Mutating a minibinder against a Tritrichomonadida thioredoxin

The target is a thioredoxin from Tritrichomonadida, one of a family of small proteins that exchange disulfide bonds. Its site is formed mostly by loops around the catalytic cysteines, with acidic and basic side chains on the flanks.

Target sequence: MSHPENVLVLPANTQPAAFKDLVQAEAGLVLVDFFATWCPPCQRLVAEIPNLAGEYPKVKFIKVNVEENEAVASQFNVSSIPHVSFLKAGDGQPQVLETIVGFNLAKIKQTLQSLS

The starting binder has 65 residues: SFEGLSREEQFEVLEAIVYSNTYQLRKIKRKAQRELAAKGGRSAVDQAIIETADRLIAELEALVQ

Modelled complex:
Amino acid sequence: MSHPENVLVLPANTQPAAFKDLVQAEAGLVLVDFFATWCPPCQRLVAEIPNLAGEYPKVKFIKVNVEENEAVASQFNVSSIPHVSFLKAGDGQPQVLETIVGFNLAKIKQTLQSLS
Amino acid sequence: SFEGLSREEQFEVLEAIVYSNTYQLRKIKRKAQRELAAKGGRSAVDQAIIETADRLIAELEALVQ
């Protein structure tokens, strides 16, 4: 099954400035999932993203492997995973609307419904 | 309190603690690996950091298996 159109896997070693530009280019809500492949609760969340993306086609989902994108993870002060940031384009830089740490699918769905 | 949470919520708390700590330990390990490589593989301290981090990660992850 191919990726939904609104899901992006962030390339390795994406610079923080380039990531900012990606978010600033989006008209709507952006959900960023910070994960690692060795992290079971992260992988459970990653497995849910296609269904969420189908349910919320106007939301952009960006998957960020923290080991491949240490600089972006540091910019967002990621200290535990999974880490989900809800963003939108702001004045000059992305605005963080909500952060959810840990695998909490119910709260993620609630936040998607509230913010999208 | 922890004891007042459902079993599912208790597991979520344990996972959050375990993977927060193993995430930090993996960062420490990765820094030590870079230091060891920069020193041509000749650093007993950096090697010990790597080995200790691996042991602690395994011990922590066993708590949620």

All structures and binding effects described here are computed, so however believable they seem, they are predictions and not measurements.

The binder meets the target through its first helix. Its Y19 lies against the target's P40 and P41, and its Y23 sits among target W38, V66, V78, S79 and I81. Binder E15 forms a salt bridge with target R44, while binder R30 and R34 reach an acidic patch made of target E67 and E70. Each step mutates the best design so far, called the parent, and is compared with it. Mutations always refer to the binder.

The first step combines S20L and R26I. In the parent, S20 rests against the target's S80, and R26 against its W38. The variant is predicted to bind worse and is set aside. It has no reliably modelled position on the target, so its contacts cannot be read. Leucine may crowd the loop around S80, or isoleucine may replace the long arginine poorly, but the two effects cannot be separated.

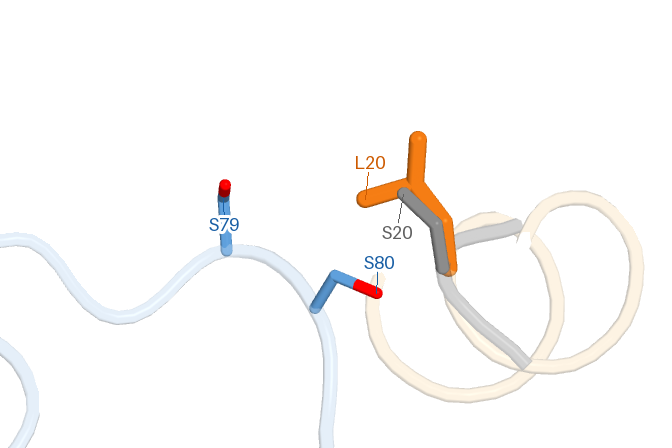
S20L is shown near target S79 and S80, with the old side chain gray, the new one orange and target residues blue. In every panel, a dashed line is a polar contact in that particular model; the text counts only contacts that most of the models share.

R26K changes only the arginine that leans on target W38. It is predicted to be harmless but no improvement, and the parent stays. Lysine keeps the W38 contact, while small contacts elsewhere come and go. Both residues have a long carbon chain with a positive tip, which probably makes them interchangeable in this setting.

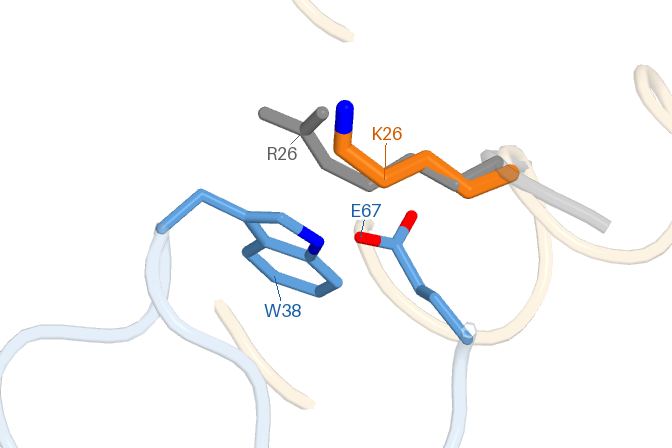
R26K is shown with target W38 and E67.

Next come T22I and A53V. T22 only grazes target W38, and A53, on the binder's second helix, has no consistent contact with the target. This design is predicted to bind far better and becomes the parent. I22 now rests on W38, and binder Y19 reaches the same ring. Binder S20 gains a hydrogen bond to target S80, and binder R26 a salt bridge to target E67.

Exchanging threonine's hydroxyl for more hydrocarbon plausibly gives the tryptophan a better nonpolar partner. V53 stays away from the target, but it could affect the binder's fold, so the gain belongs to the pair.

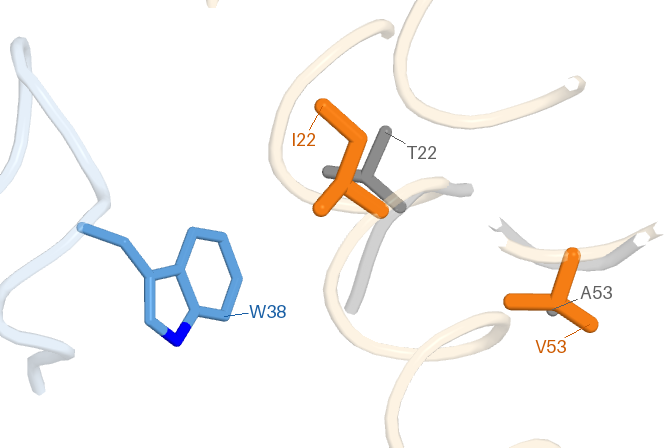
T22I and A53V are shown with target W38.

Y23I replaces the tyrosine nestled among target W38, V66, V78, S79 and I81. The mutation is predicted to be very harmful and is dropped. Isoleucine touches only I81. Binder A16 and S20 form new hydrogen bonds involving backbone atoms at target S79 and S80, but binder Q24 loses its bond to S79. A short, branched side chain apparently cannot span the space that the aromatic ring fills, even though it is hydrophobic.

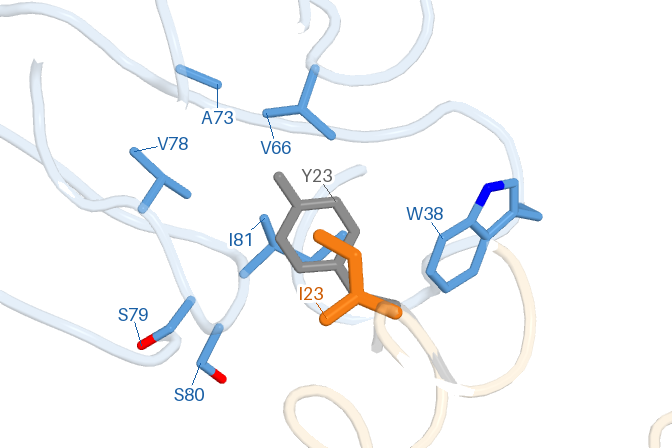
Y23I is shown among target W38, V66, A73, V78, S79, S80 and I81.

A16F puts a ring in place of an alanine that just brushes target I81 and G102. The result is predicted to bind better, so it takes over as parent, with T22I and A53V retained. F16 covers target S80, I81, V101 and G102, although binder S20 gives up its hydrogen bond to S80. Glycine has no side chain, so the target likely offers room here for a flat ring to bury nonpolar surface. A marginal contact can mark a space worth filling.

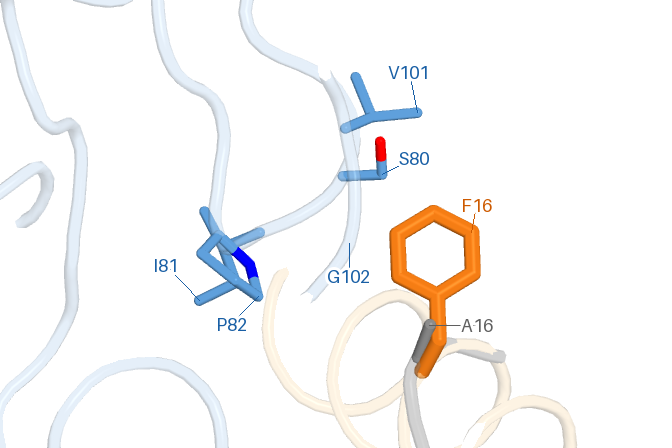
A16F is shown with target S80, I81, P82, V101 and G102.

E8R and A62E alter charges at two positions that make no lasting contact with the target. Together they are predicted to be neutral, and neither is kept. The new side chains also stay clear of the target, which probably explains the lack of effect.

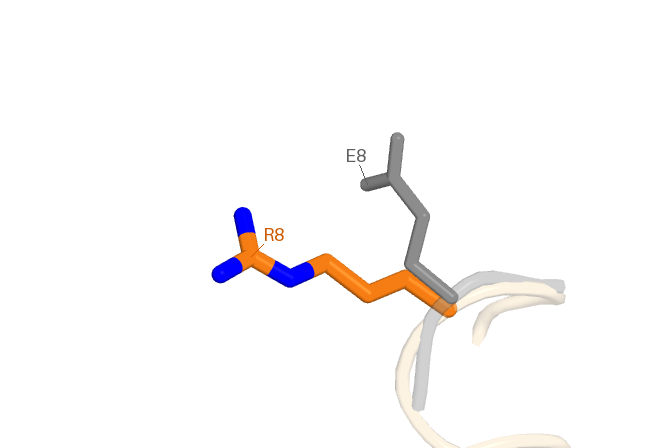
E8R is shown, with no target residue near enough to draw.

The following step pairs E15A with Y23I. E15 touches target P41 and forms the salt bridge with R44, while Y23 occupies the hollow beside target W38. The pair is predicted to bind far worse and is discarded. A15 loses both partners and only skims target S80. I23 reaches target W38, S80 and I81 but misses V66, V78 and S79. Because Y23I alone already carries a large predicted penalty, this step cannot tell us what the salt bridge is worth.

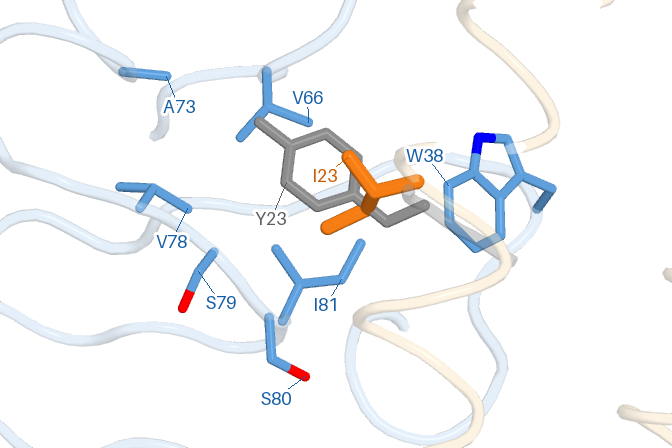
Y23I is shown with target W38, V66, A73, V78, S79, S80 and I81.

Q24H and R26Y are tried together. Q24 hydrogen-bonds to the backbone of target S79, and R26 touches target W38 while pairing with E67. The combination is predicted to be very harmful, leaving the parent unchanged. Histidine preserves the S79 bond and tyrosine still meets W38, but the salt bridge disappears. Binder S20 also loses its contact with target S80 and a hydrogen bond that it makes to the I81 backbone in this parent. The missing charge may contribute, as may the bulk of either ring.

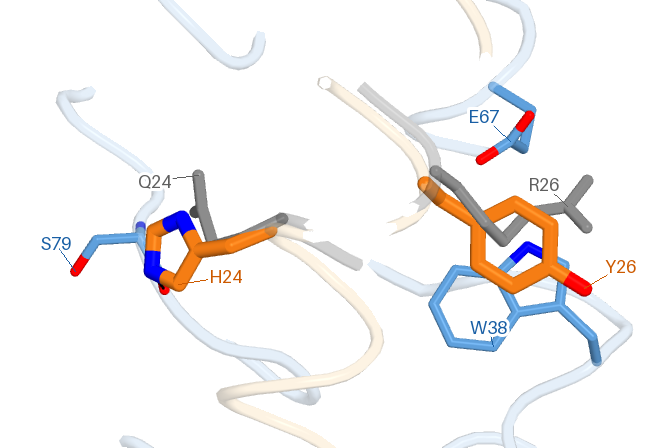
R26Y and Q24H are shown with target W38, E67 and S79.

Y19L with R26A shrinks two side chains. Y19 lies across target W38, C39, P40 and P41, and R26 links target W38 and E67. This variant is predicted to bind far worse and is not carried forward. Its placement on the target is uncertain. Aromatic rings stack well against prolines, and alanine has neither arginine's reach nor its charge, so either loss could be responsible.

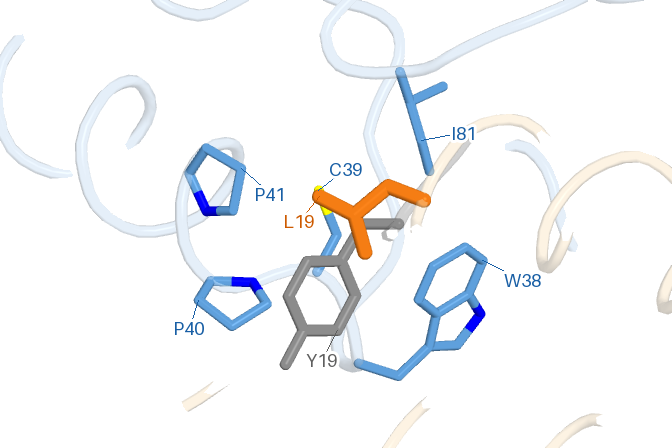
Y19L is shown with target W38, C39, P40, P41 and I81.

S20V and Y23M act on neighboring turns of the helix. S20 touches target S80 and bonds to the I81 backbone, while Y23 sits between target W38 and the loop from V78 to I81. Again the design is predicted to bind far worse, and the parent stands. No dependable binding geometry emerges. Valine lacks serine's hydroxyl and flexible methionine lacks tyrosine's flat face, but their separate costs are unknown.

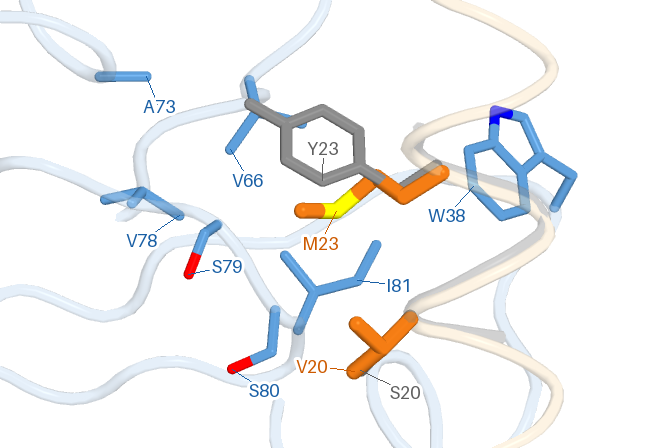
Y23M and S20V, laid onto the parent's pose, are shown with target W38, V66, A73, V78, S79, S80 and I81.

F16I and I22V trim the ring covering target S80, I81, V101 and G102 and the side chain resting on target W38. They are predicted to be harmful and are left behind. V22 still touches W38, whereas I16 keeps V101 and G102 but loses S80 and I81. Reduced coverage at position 16 is a reasonable explanation, though the smaller valine may share in the cost.

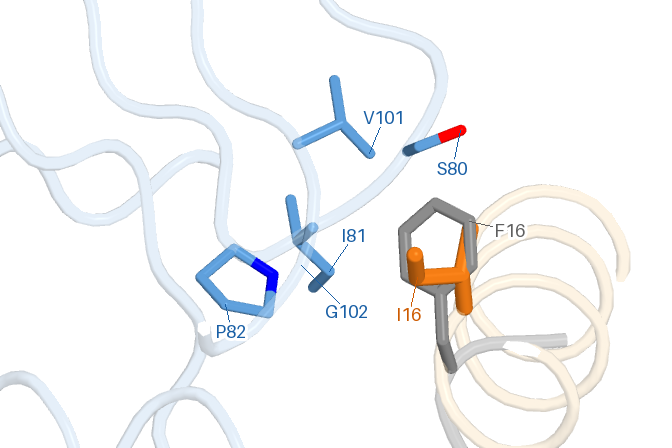
F16I is shown with target S80, I81, P82, V101 and G102.

Another step joins E15W to Y23I, replacing the glutamate beside target P41 and R44 and the tyrosine near target W38, V66 and I81. The variant is predicted to bind far worse and is rejected. Its contacts cannot be assigned with confidence. Tryptophan cannot form the salt bridge, but Y23I could account for the result by itself.

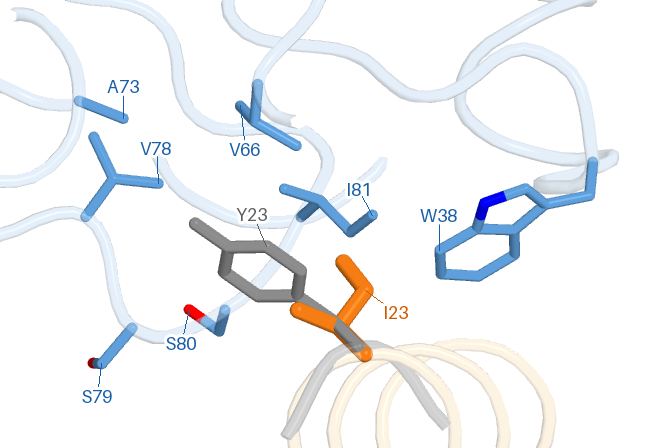
Y23I, laid onto the parent's pose, is shown with target W38, V66, A73, V78, S79, S80 and I81.

E15Y and I22Y introduce tyrosines where E15 meets target P41 and R44 and where I22 meets target W38. The pair is predicted to be very harmful, so the parent remains. Here too the modelled complex is unreliable. The change may cost a useful charge pair, overfill the space beside W38, or both.

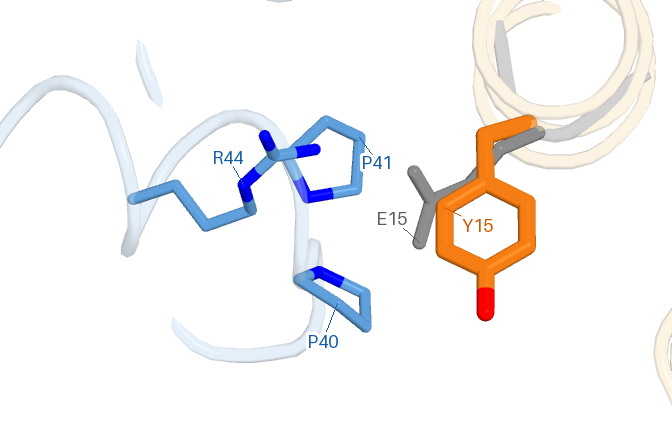
E15Y is shown with target P40, P41 and R44.

R26N alone changes the arginine that contacts target W38 and E67. It is predicted to bind worse and is not adopted. Asparagine still touches W38 but has no salt bridge to E67. Binder S20 loses its bond to the target's I81 backbone, while binder Y23 gains one to the V78 backbone. Read alongside the tolerated lysine in an earlier parent, this suggests that length and positive charge matter at position 26.

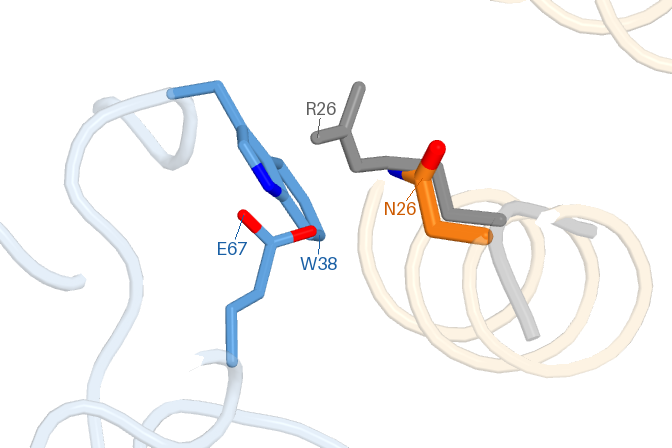
R26N is shown with target W38 and E67.

F16R exchanges the ring over target S80, I81, V101 and G102 for a charged chain. This mutation is predicted to be harmful, and phenylalanine stays. Like isoleucine, arginine retains V101 and G102 but loses S80 and I81, and binder S20 regains its hydrogen bond to S80. The patch seems to favor a broad nonpolar face, and it offers arginine no salt bridge.

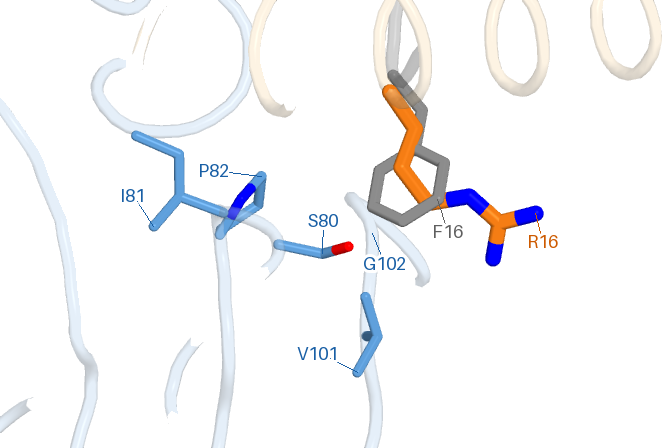
F16R is shown with target S80, I81, P82, V101 and G102.

E59A removes a charge from the binder's second helix, away from the interface. The variant is predicted to bind about as well as the parent, which is retained. Alanine likewise makes no stable contact with the target, and it probably suits the helix well enough.

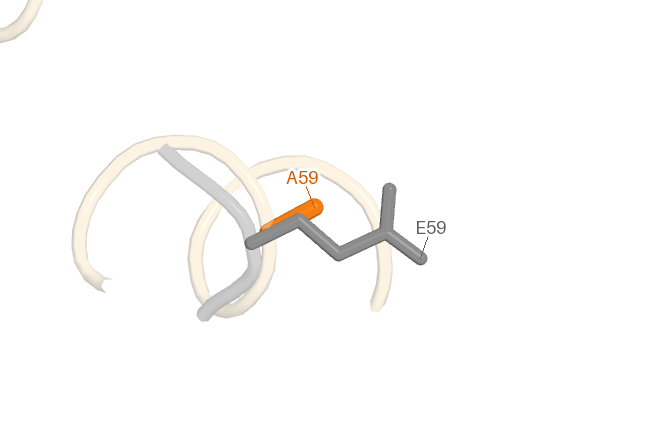
E59A is shown, with no target residue within drawing range.

R30H replaces an arginine that lies against target E67 and forms salt bridges with E67 and E70. It is predicted to be harmless, with no gain to carry forward. Histidine still touches E67, but the salt bridges are gone. Charge pairs at an interface's rim compete with water and may add little. The contrast with R26N shows that a salt bridge's presence does not establish its importance.

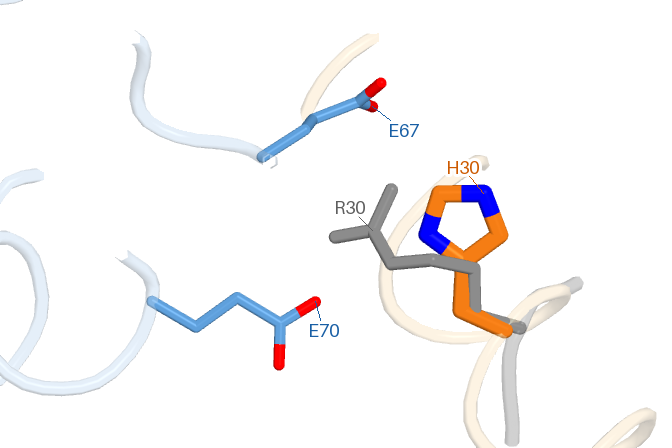
R30H is shown with target E67 and E70.

Y19R and Q24F replace the ring spanning target W38 through P41 and the glutamine bonded to the target's S79 backbone. The design is predicted to bind far worse and is set aside. The binder shifts: R19 touches only W38, and F24 lies against target V78, S79 and S80. Binder F16 leaves S80 and meets W38, C39 and P40, while binder E15 loses P41 and R44. The new contacts apparently fail to make up for the original arrangement, though neither mutation is tested alone.

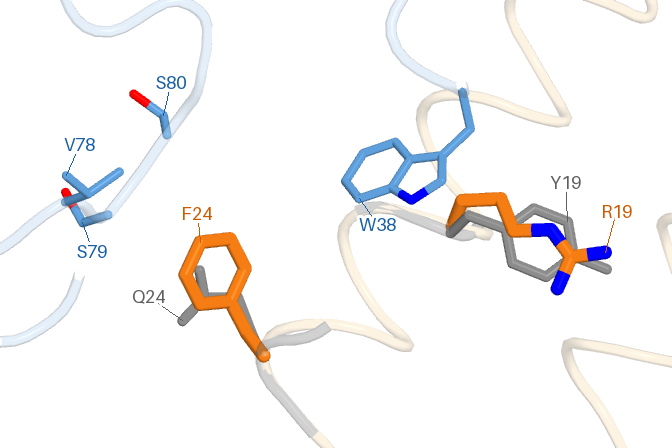
Y19R and Q24F are shown with target W38, V78, S79 and S80, with the old binder laid onto the new pose.

The best design carries A16F, T22I and A53V. It is predicted to bind far better than the starting binder, and its interface is modelled with confidence.

Final sequence: SFEGLSREEQFEVLEFIVYSNIYQLRKIKRKAQRELAAKGGRSAVDQAIIETVDRLIAELEALVQ

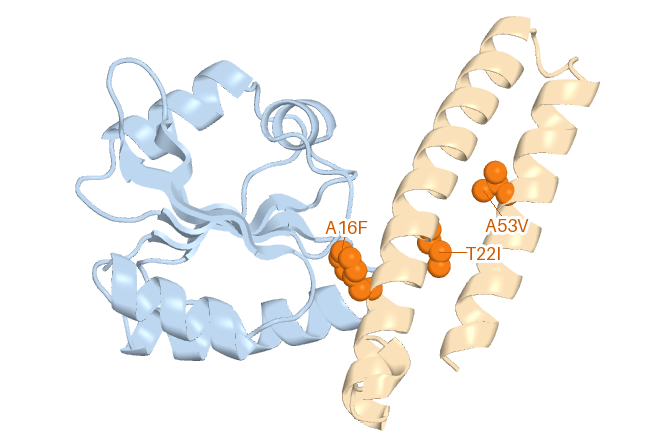
The whole final complex is shown, with the target pale blue, the binder pale orange and side chains that differ from the start as orange spheres.

Against this target, the predictions favor a helix with well-fitted aromatic side chains. The clearest cases are binder Y23, between target W38, V66 and the V78 to I81 loop, and binder F16, over target S80, I81, V101 and G102. They also favor a long, positive side chain at binder position 26, near target W38 and E67.

Evidence from paired mutations is less direct. It supports keeping binder Y19 over the target's prolines, a medium-sized nonpolar residue such as I22 against target W38, and polar S20 and Q24 beside the target's loop backbone. Binder E15 opposite target R44 and V53 in the second helix are reasonable to retain, though their separate value is unknown. Binder positions 8, 30, 59 and 62 appear tolerant of the changes tried. The predictions argue against replacing the rings with smaller or charged side chains, shortening and neutralizing position 26, and adding bulk where the fit is already close.